Designing a minibinder against phage tail protein E

The target is phage tail protein E from Pasteurellaceae, or possibly one domain of it. Its binding site comprises an N-terminal strand and the following loop, a neighbouring strand, part of a helix and the C-terminal tail.

Target sequence: MSDVIVALYFPIQDGEGKTITELKIRRPKAKDIRKMKGSTDIEQSISLLSIVTGLVPEDLDELDIADFKRAAEVVEKMQKGKLN

Starting minibinder, 93 residues: SARELLFLAEQARDFLRRGGEVPAEVAGVAVANFLREARRMARDGERLSPEERREIRRYLREIRRLIPDAVARAAGRRLGVSADEVRRELRRQ

Predicted complex (target, then binder):
């Protein structure tokens, strides 16, 4: 299994001011789902993206909604046994 | 892998279809990521099925048609090559 690299239409800055131009998304495992947090669908999606990218939720909160949806779709497809 | 290459090709095509809506540096990231994976697959001897090759060629026709010089330069900066070499690599795929 290999990571999927999602380029961002709208790059974001991390807490140290570095530009993040892409998300490197690994396939989630059952333990990742057990570690998810959040009471809403969006909070859970951010939590899972944080786990599979290694980025903190605060950085992911800055994603443009179009880039967030693209990344979430990749993770959803991976959960359904698809590569992307 | 072939699946990753297809995803990256479609992504590059989609970024280029946005035209001036995205900066050249941004579209350059998408093009560079596609070429980087293509280079890795070539080095590792990974092959595409006939169906996968047909799909990649469809994306590549659009990528080659749409890519402006500024994007080729931006992708080249990320890959450590000239814009001309970016265009040559796209033709070789």
């Amino acid at each position: 299994m290999s990571d999927v690299i999602v380029a961002l239409y709208f790059p974001i800055q991390d807490g140290e001011g570095k530009t993040i131009t892409e998300l490197k998304i690994r396939r989630p495992k059952a333990k990742d789902i057990r570690k998810m947090k959040g009471s809403t669908d969006i909070e859970q999606s951010i939590s899972l993206l944080s786990i599979v990218t290694g980025l903190v939720p605060e950085d992911l909160d800055e994603l443009d909604i179009a880039d967030f949806k693209r990344a979430a779709e990749v993770v959803e497809k991976m959960q359904k046994g698809k590569l992307n | 892998s072939a699946r990753e290459l297809l995803f990256l090709a479609e992504q590059a095509r989609d970024f280029l279809r946005r035209g001036g809506e995205v900066p050249a540096e941004v579209a350059g990231v998408a093009v560079a990521n596609f070429l980087r994976e293509a280079r890795r697959m070539a080095r590792d001897g990974e092959r595409l099925s006939p169906e996968e090759r047909r799909e990649i060629r469809r994306y590549l026709r659009e990528i080659r048609r749409l890519i402006p010089d500024a994007v080729a330069r931006a992708a080249g900066r990320r890959l450590g090559v000239s814009a001309d070499e970016v265009r040559r690599e796209l033709r070789r795929q």

All structures and binding outcomes here are computed, not measured in a laboratory.

At the start, the binder's first helix lies along the target's N-terminal strand, while its second helix reaches target Tyr9, Pro11 and Glu22. Each trial alters the best design so far, called the incumbent. Residues belong to the binder unless marked as the target's.

1. Phe15, in the first helix, packs against target Ala7, Leu8, Tyr9 and Arg70. What is the expected binding outcome of Phe15His relative to the starting design? Result: Likely greatly impaired, so Phe15 stays. The variant has no reliable modelled placement on the target. Histidine is smaller and more polar, and probably covers this largely nonpolar patch poorly.

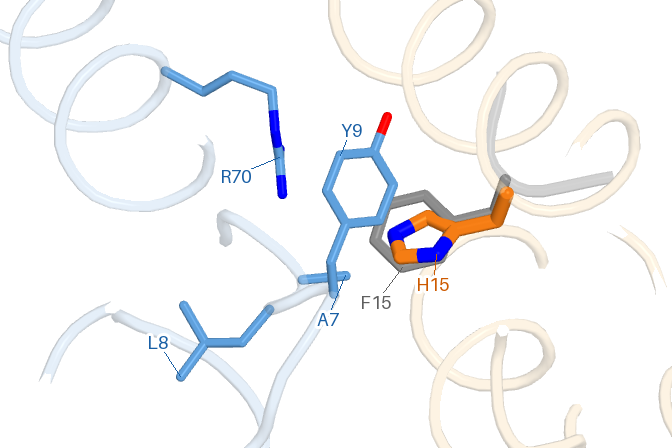
Phe15His beside target Ala7, Leu8, Tyr9 and Arg70, with the old side chain gray, the new one orange and target residues blue. In every panel, a dashed line is a polar contact in that particular model; the text follows the consensus of the predictions, so the two can differ.

2. Leu8, in the first helix, only grazes target Ile5. If we make Leu8Tyr, do we lose predicted affinity? Result: No, we gain it, and the change is kept. Tyr8 rests against target Ile5 and hydrogen-bonds to its backbone, although Gln11 loses contact with target Val6. A ring tipped with a hydroxyl seems to suit a strand offering both nonpolar surface and polar backbone groups.

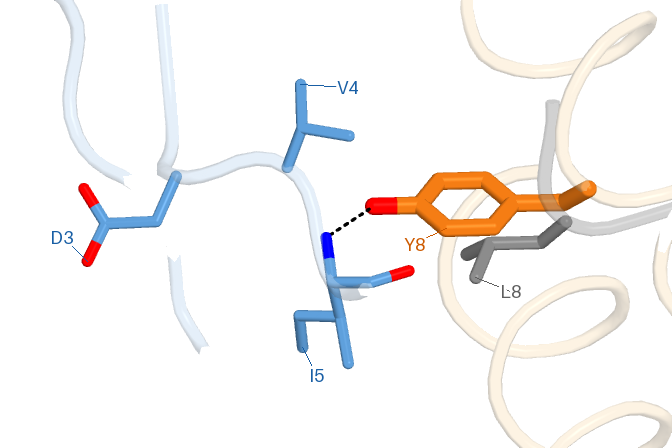
Leu8Tyr with target Asp3, Val4 and Ile5.

3. Arg3, early in the first helix, brushes target Gly81, Lys82 and Leu83. Is the Arg3Met variant predicted to be a stronger binder than the incumbent? Result: No, far weaker, and it is set aside. No dependable bound arrangement emerges. Such light contacts do not explain so large a loss, though the position may prefer a charged side chain.

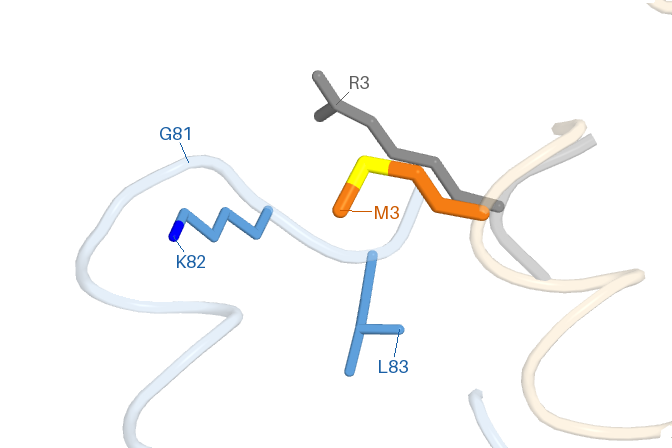
Arg3Met with target Gly81, Lys82 and Leu83.

4. In the incumbent, Glu4 of the first helix lies against target Leu83. Should Glu4Leu be considered a downgrade? Result: No, a predicted upgrade, and it is carried forward. Leu4 contacts target Val4. Leucine can probably settle against this nonpolar side chain without the cost of stripping water from a carboxylate.

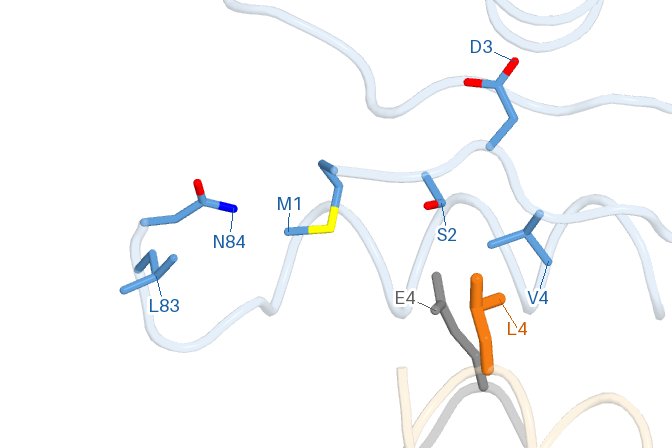
Glu4Leu with target Ser2, Val4, Leu83 and their neighbours.

5. Val29, in the second helix, touches target Glu22, while Arg3 and the third helix's Ile56 make no lasting target contact. Would a variant with Arg3Asp, Val29Ile and Ile56Leu bind less well than the incumbent? Result: No, it is predicted to bind better, and all three changes are kept. Asp3 touches target Leu83 and hydrogen-bonds to its backbone, Ile29 meets target Ala7 and Thr21, and Leu56 stays off the interface. Among other shifts, Ser1 gains a hydrogen bond to the backbone of target Asn84, and Asn33 loses its bond to target Glu22. A firmer hold on the tail and fuller packing may both help, but no change can be credited alone.

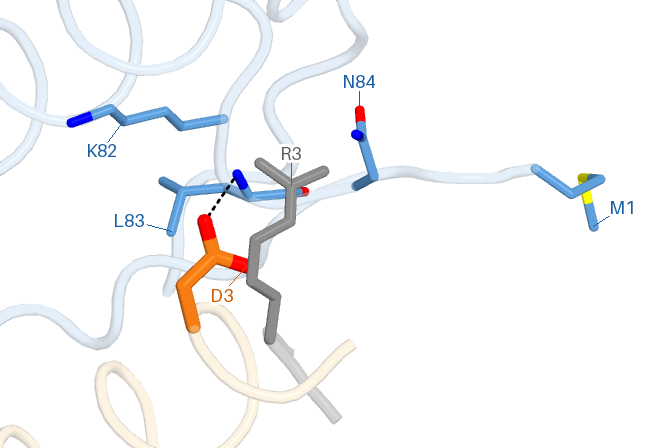
Arg3Asp with target Met1, Lys82, Leu83 and Asn84.

6. Ser1, at the binder's tip, touches target Asn84 and hydrogen-bonds to its backbone. How is Ser1His expected to bind relative to the incumbent? Result: Likely comparably, so Ser1 stays. His1 keeps the contact without the hydrogen bond, while Asn33 regains its bond to target Glu22 and other packing shifts. The gains and losses may cancel.

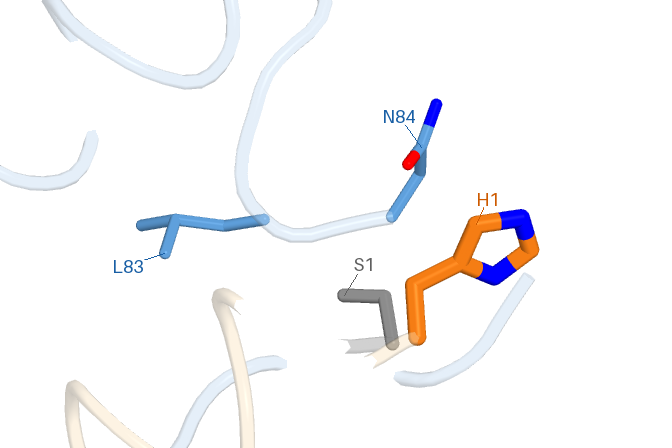
Ser1His with target Leu83 and Asn84.

7. Asp3 holds target Leu83, Phe15 covers target Ala7, Leu8, Tyr9 and Arg70, and the loop residue Val22 touches target Tyr9. If we make Asp3Met, Phe15Ala and Val22Leu, do we lose affinity? Result: Yes, predicted affinity falls steeply, and the incumbent stands. Met3 touches target Lys82 and lacks the backbone hydrogen bond, Ala15 scarcely reaches target Tyr9, and Leu22 still meets that tyrosine. Ser1 also loses its bond to target Asn84. The missing ring and the loosened tail are both plausible causes, which this trial cannot separate.

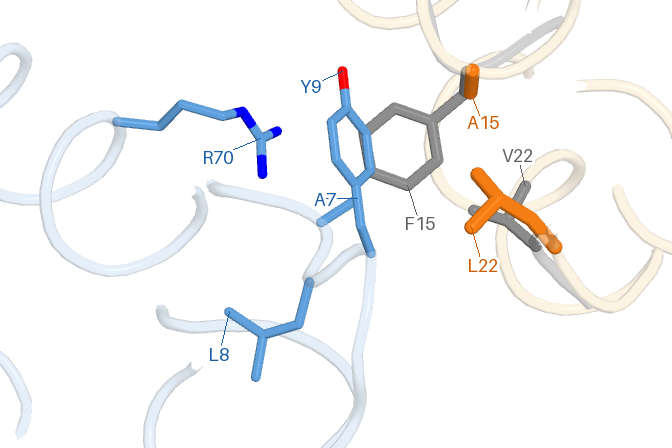
Phe15Ala and Val22Leu with target Ala7, Leu8, Tyr9 and Arg70.

8. Leu4 sits against target Val4 and Leu83. Is the Leu4Gln variant a stronger binder than the incumbent? Result: No, it is modelled as weaker, so Leu4 stays. Gln4 touches target Val4 and Asn84 and hydrogen-bonds to the latter's backbone, but target Leu83 loses its hydrogen bond with Asp3 and its contact with Phe7. The new polar contact apparently fails to repay those losses.

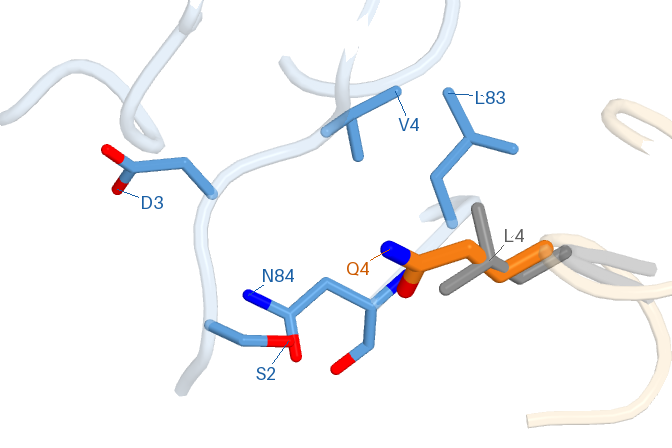
Leu4Gln with target Val4, Leu83, Asn84 and their neighbours.

9. Ser1 bonds to target Asn84, Phe7 in the first helix contacts target Val4, Val74 and Leu83, and Phe15 covers the patch around target Tyr9. Should Ser1Leu, Phe7Lys and Phe15Trp together be considered a downgrade? Result: Yes, a large predicted downgrade, and none is kept. The complex is too uncertain to assign contacts. Tryptophan may be too bulky, or lysine may be repelled by nearby target lysines, but neither effect is isolated.

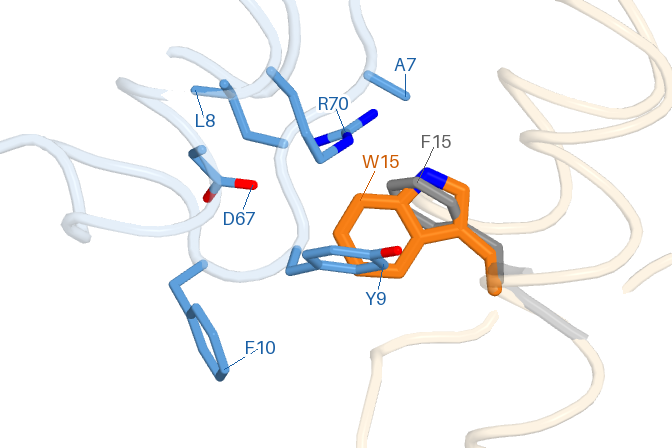
Phe15Trp, overlaid on the earlier design's pose, with target Ala7 to Phe10, Asp67 and Arg70.

10. Arg18, late in the first helix, leans on target Tyr9. Would the Arg18Ile variant bind less well than the incumbent? Result: Yes, far less well in the prediction, so Arg18 stays. Ile18 still touches target Tyr9, but Val22 no longer does, Val26 leaves target Pro11, and Gln11 loses its hydrogen bond to the backbone of target Ala7. Isoleucine branches close to the backbone, which may disturb how the helix sits.

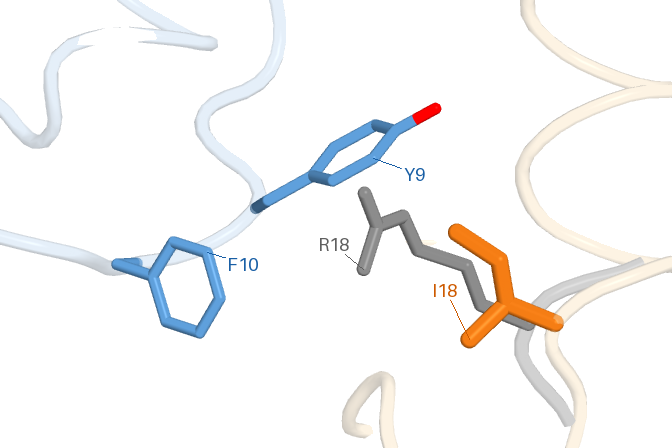
Arg18Ile with target Tyr9 and Phe10.

11. Asp3 bonds to target Leu83, Leu4 meets target Val4 and Leu83, and Arg18 touches target Tyr9. What binding outcome is expected from Asp3Val, Leu4Tyr and Arg18Met together? Result: Likely severely impaired, and the incumbent is unchanged. No trustworthy binding geometry is found. Valine's side chain cannot hydrogen-bond and tyrosine may crowd the target's tail, but the cause remains unresolved.

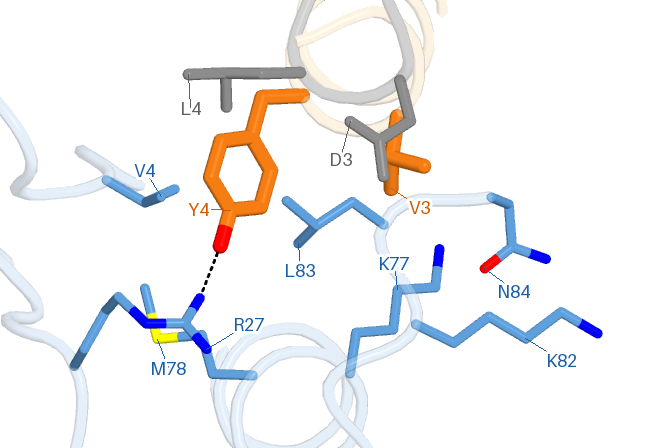
Leu4Tyr and Asp3Val with target Val4, Lys82, Leu83 and surrounding residues.

12. Asn33, in the second helix, rests on target Ile5. If we make Asn33Thr, do we lose affinity? Result: No, predicted affinity rises, and this variant becomes the incumbent. Thr33 keeps the same partner, while Tyr8 adds contact with target Val4 and Ile29 with target Glu22. Threonine's methyl group may match the nonpolar isoleucine better than an amide does.

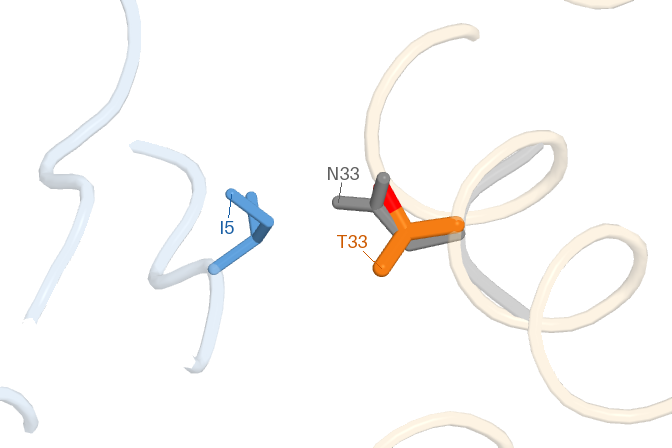
Asn33Thr with target Ile5.

13. Arg18 still lies against target Tyr9. Is the Arg18Leu variant a stronger binder than the incumbent? Result: No, it is computed to be about equivalent, and Arg18 stays. Leu18 keeps the contact, with no shifts elsewhere. The charge therefore seems dispensable, and the contrast with isoleucine suggests that side-chain shape matters more here.

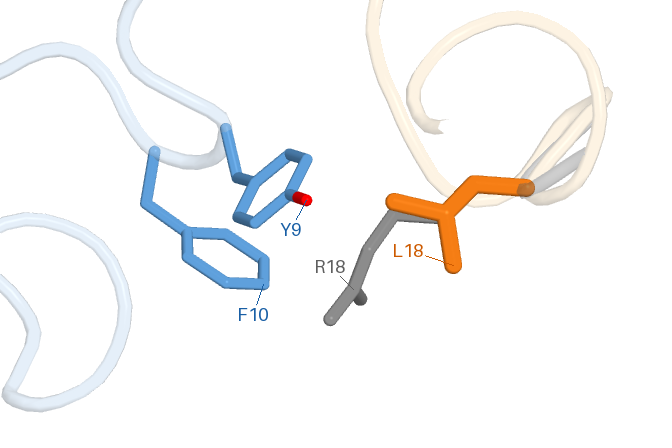
Arg18Leu with target Tyr9 and Phe10.

14. Asp3 touches target Leu83 and hydrogen-bonds to its backbone. Should Asp3Glu be considered a downgrade? Result: No, essentially a lateral move in predicted binding, and Asp3 is retained. Glu3 preserves these interactions and reaches target Lys82, while Ser1 loses its backbone-to-backbone bond with target Asn84. Either acidic side chain appears able to hold the tail.

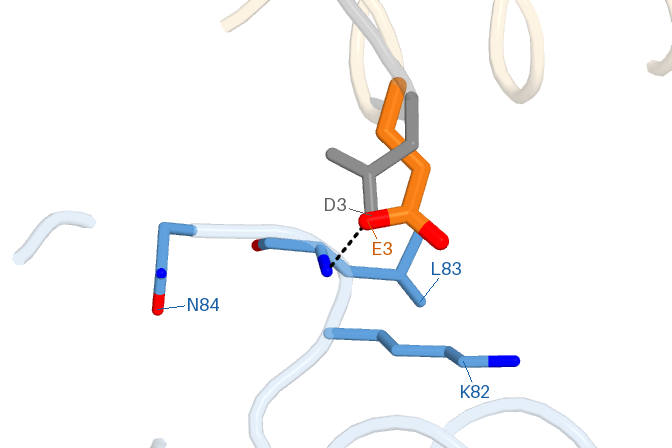
Asp3Glu with target Lys82, Leu83 and Asn84.

15. Phe7 sits among target Val4, Val74 and Leu83. Would the Phe7Asp variant bind less well than the incumbent? Result: No, it is expected to bind about as well, and Phe7 stays. Asp7 gives up the valines, still touches target Leu83 and forms a salt bridge with target Lys77. The charge pairing plausibly compensates for the lost nonpolar packing.

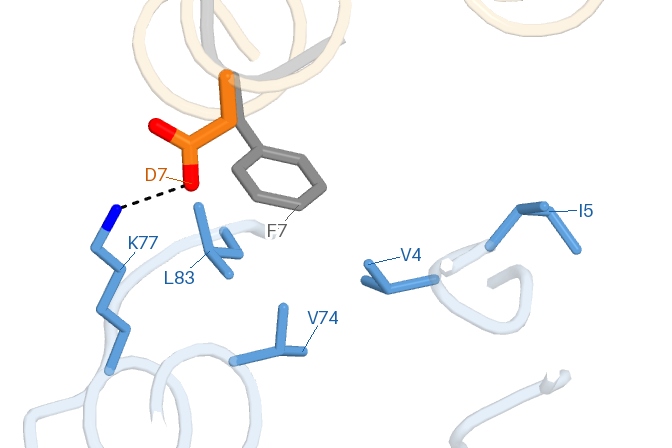
Phe7Asp with target Val4, Ile5, Val74, Lys77 and Leu83.

16. Glu25, in the second helix, just skims target Thr21. What is the expected effect of Glu25His on binding? Result: Likely comparable to the incumbent, which stands. His25 makes similarly faint contact, so the position probably contributes little with either side chain.

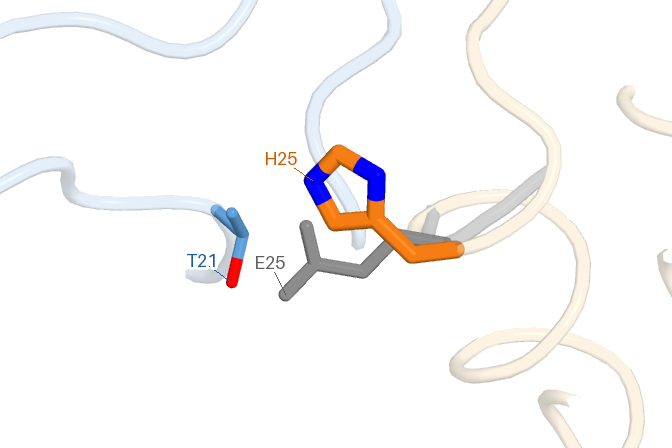
Glu25His with target Thr21.

17. Phe7 contacts target Val4, Val74 and Leu83. Tyr8 lies on target Val4 and Ile5, bonding to the latter's backbone, and Ala30 in the second helix grazes target Ala7. If we make Phe7Gln, Tyr8His and Ala30Tyr, do we lose affinity? Result: Yes, predicted affinity falls sharply, and none of the changes is kept. The binder cannot be placed with confidence. Histidine may fall short of the strand, glutamine offers neither a ring nor a charge, and Tyr30 may clash, but their shares of the loss are unknown.

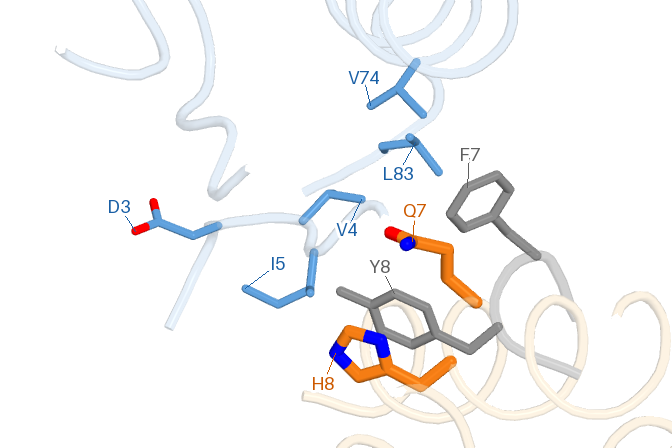
Phe7Gln and Tyr8His with target Asp3, Val4, Ile5, Val74 and Leu83.

The best design overall is the incumbent from trial 12. It carries Arg3Asp, Glu4Leu, Leu8Tyr, Val29Ile, Asn33Thr and Ile56Leu, has a confidently modelled interface, and is predicted to bind far better than the start.

Final sequence: SADLLLFYAEQARDFLRRGGEVPAEVAGIAVATFLREARRMARDGERLSPEERRELRRYLREIRRLIPDAVARAAGRRLGVSADEVRRELRRQ

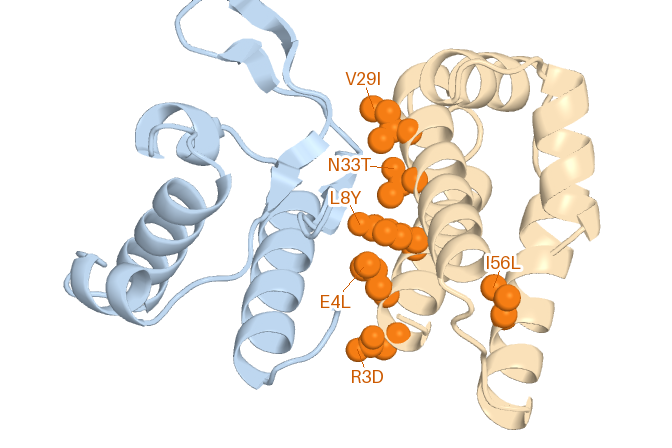
The final complex, with the target pale blue, the binder pale orange and side chains that differ from the start as orange spheres.

Against this target, the predictions favor a first helix that combines nonpolar packing with hydrogen bonds to the target's backbone. Leu4 covers target Val4 and Leu83, Tyr8 bonds to target Ile5, and Phe15 covers the patch around target Tyr9. Gln11, never varied, bonds to target Ile5, Ala7 and Arg70. Position 3 holds the target's tail with aspartate or glutamate, position 7 accepts phenylalanine for packing or aspartate for a salt bridge, and position 18 accepts arginine or leucine.

In the second helix, the predictions favor threonine over asparagine at position 33, against target Ile5. Val26 and Ile29 add packing around target Thr21, and Arg78 of the fourth helix forms a salt bridge with target Glu22, though their separate contributions are untested.

The predictions disfavor methionine at position 3, glutamate or glutamine at 4, histidine at 15 and isoleucine at 18. Alanine and tryptophan at 15 are also suspect, but are seen only alongside other changes.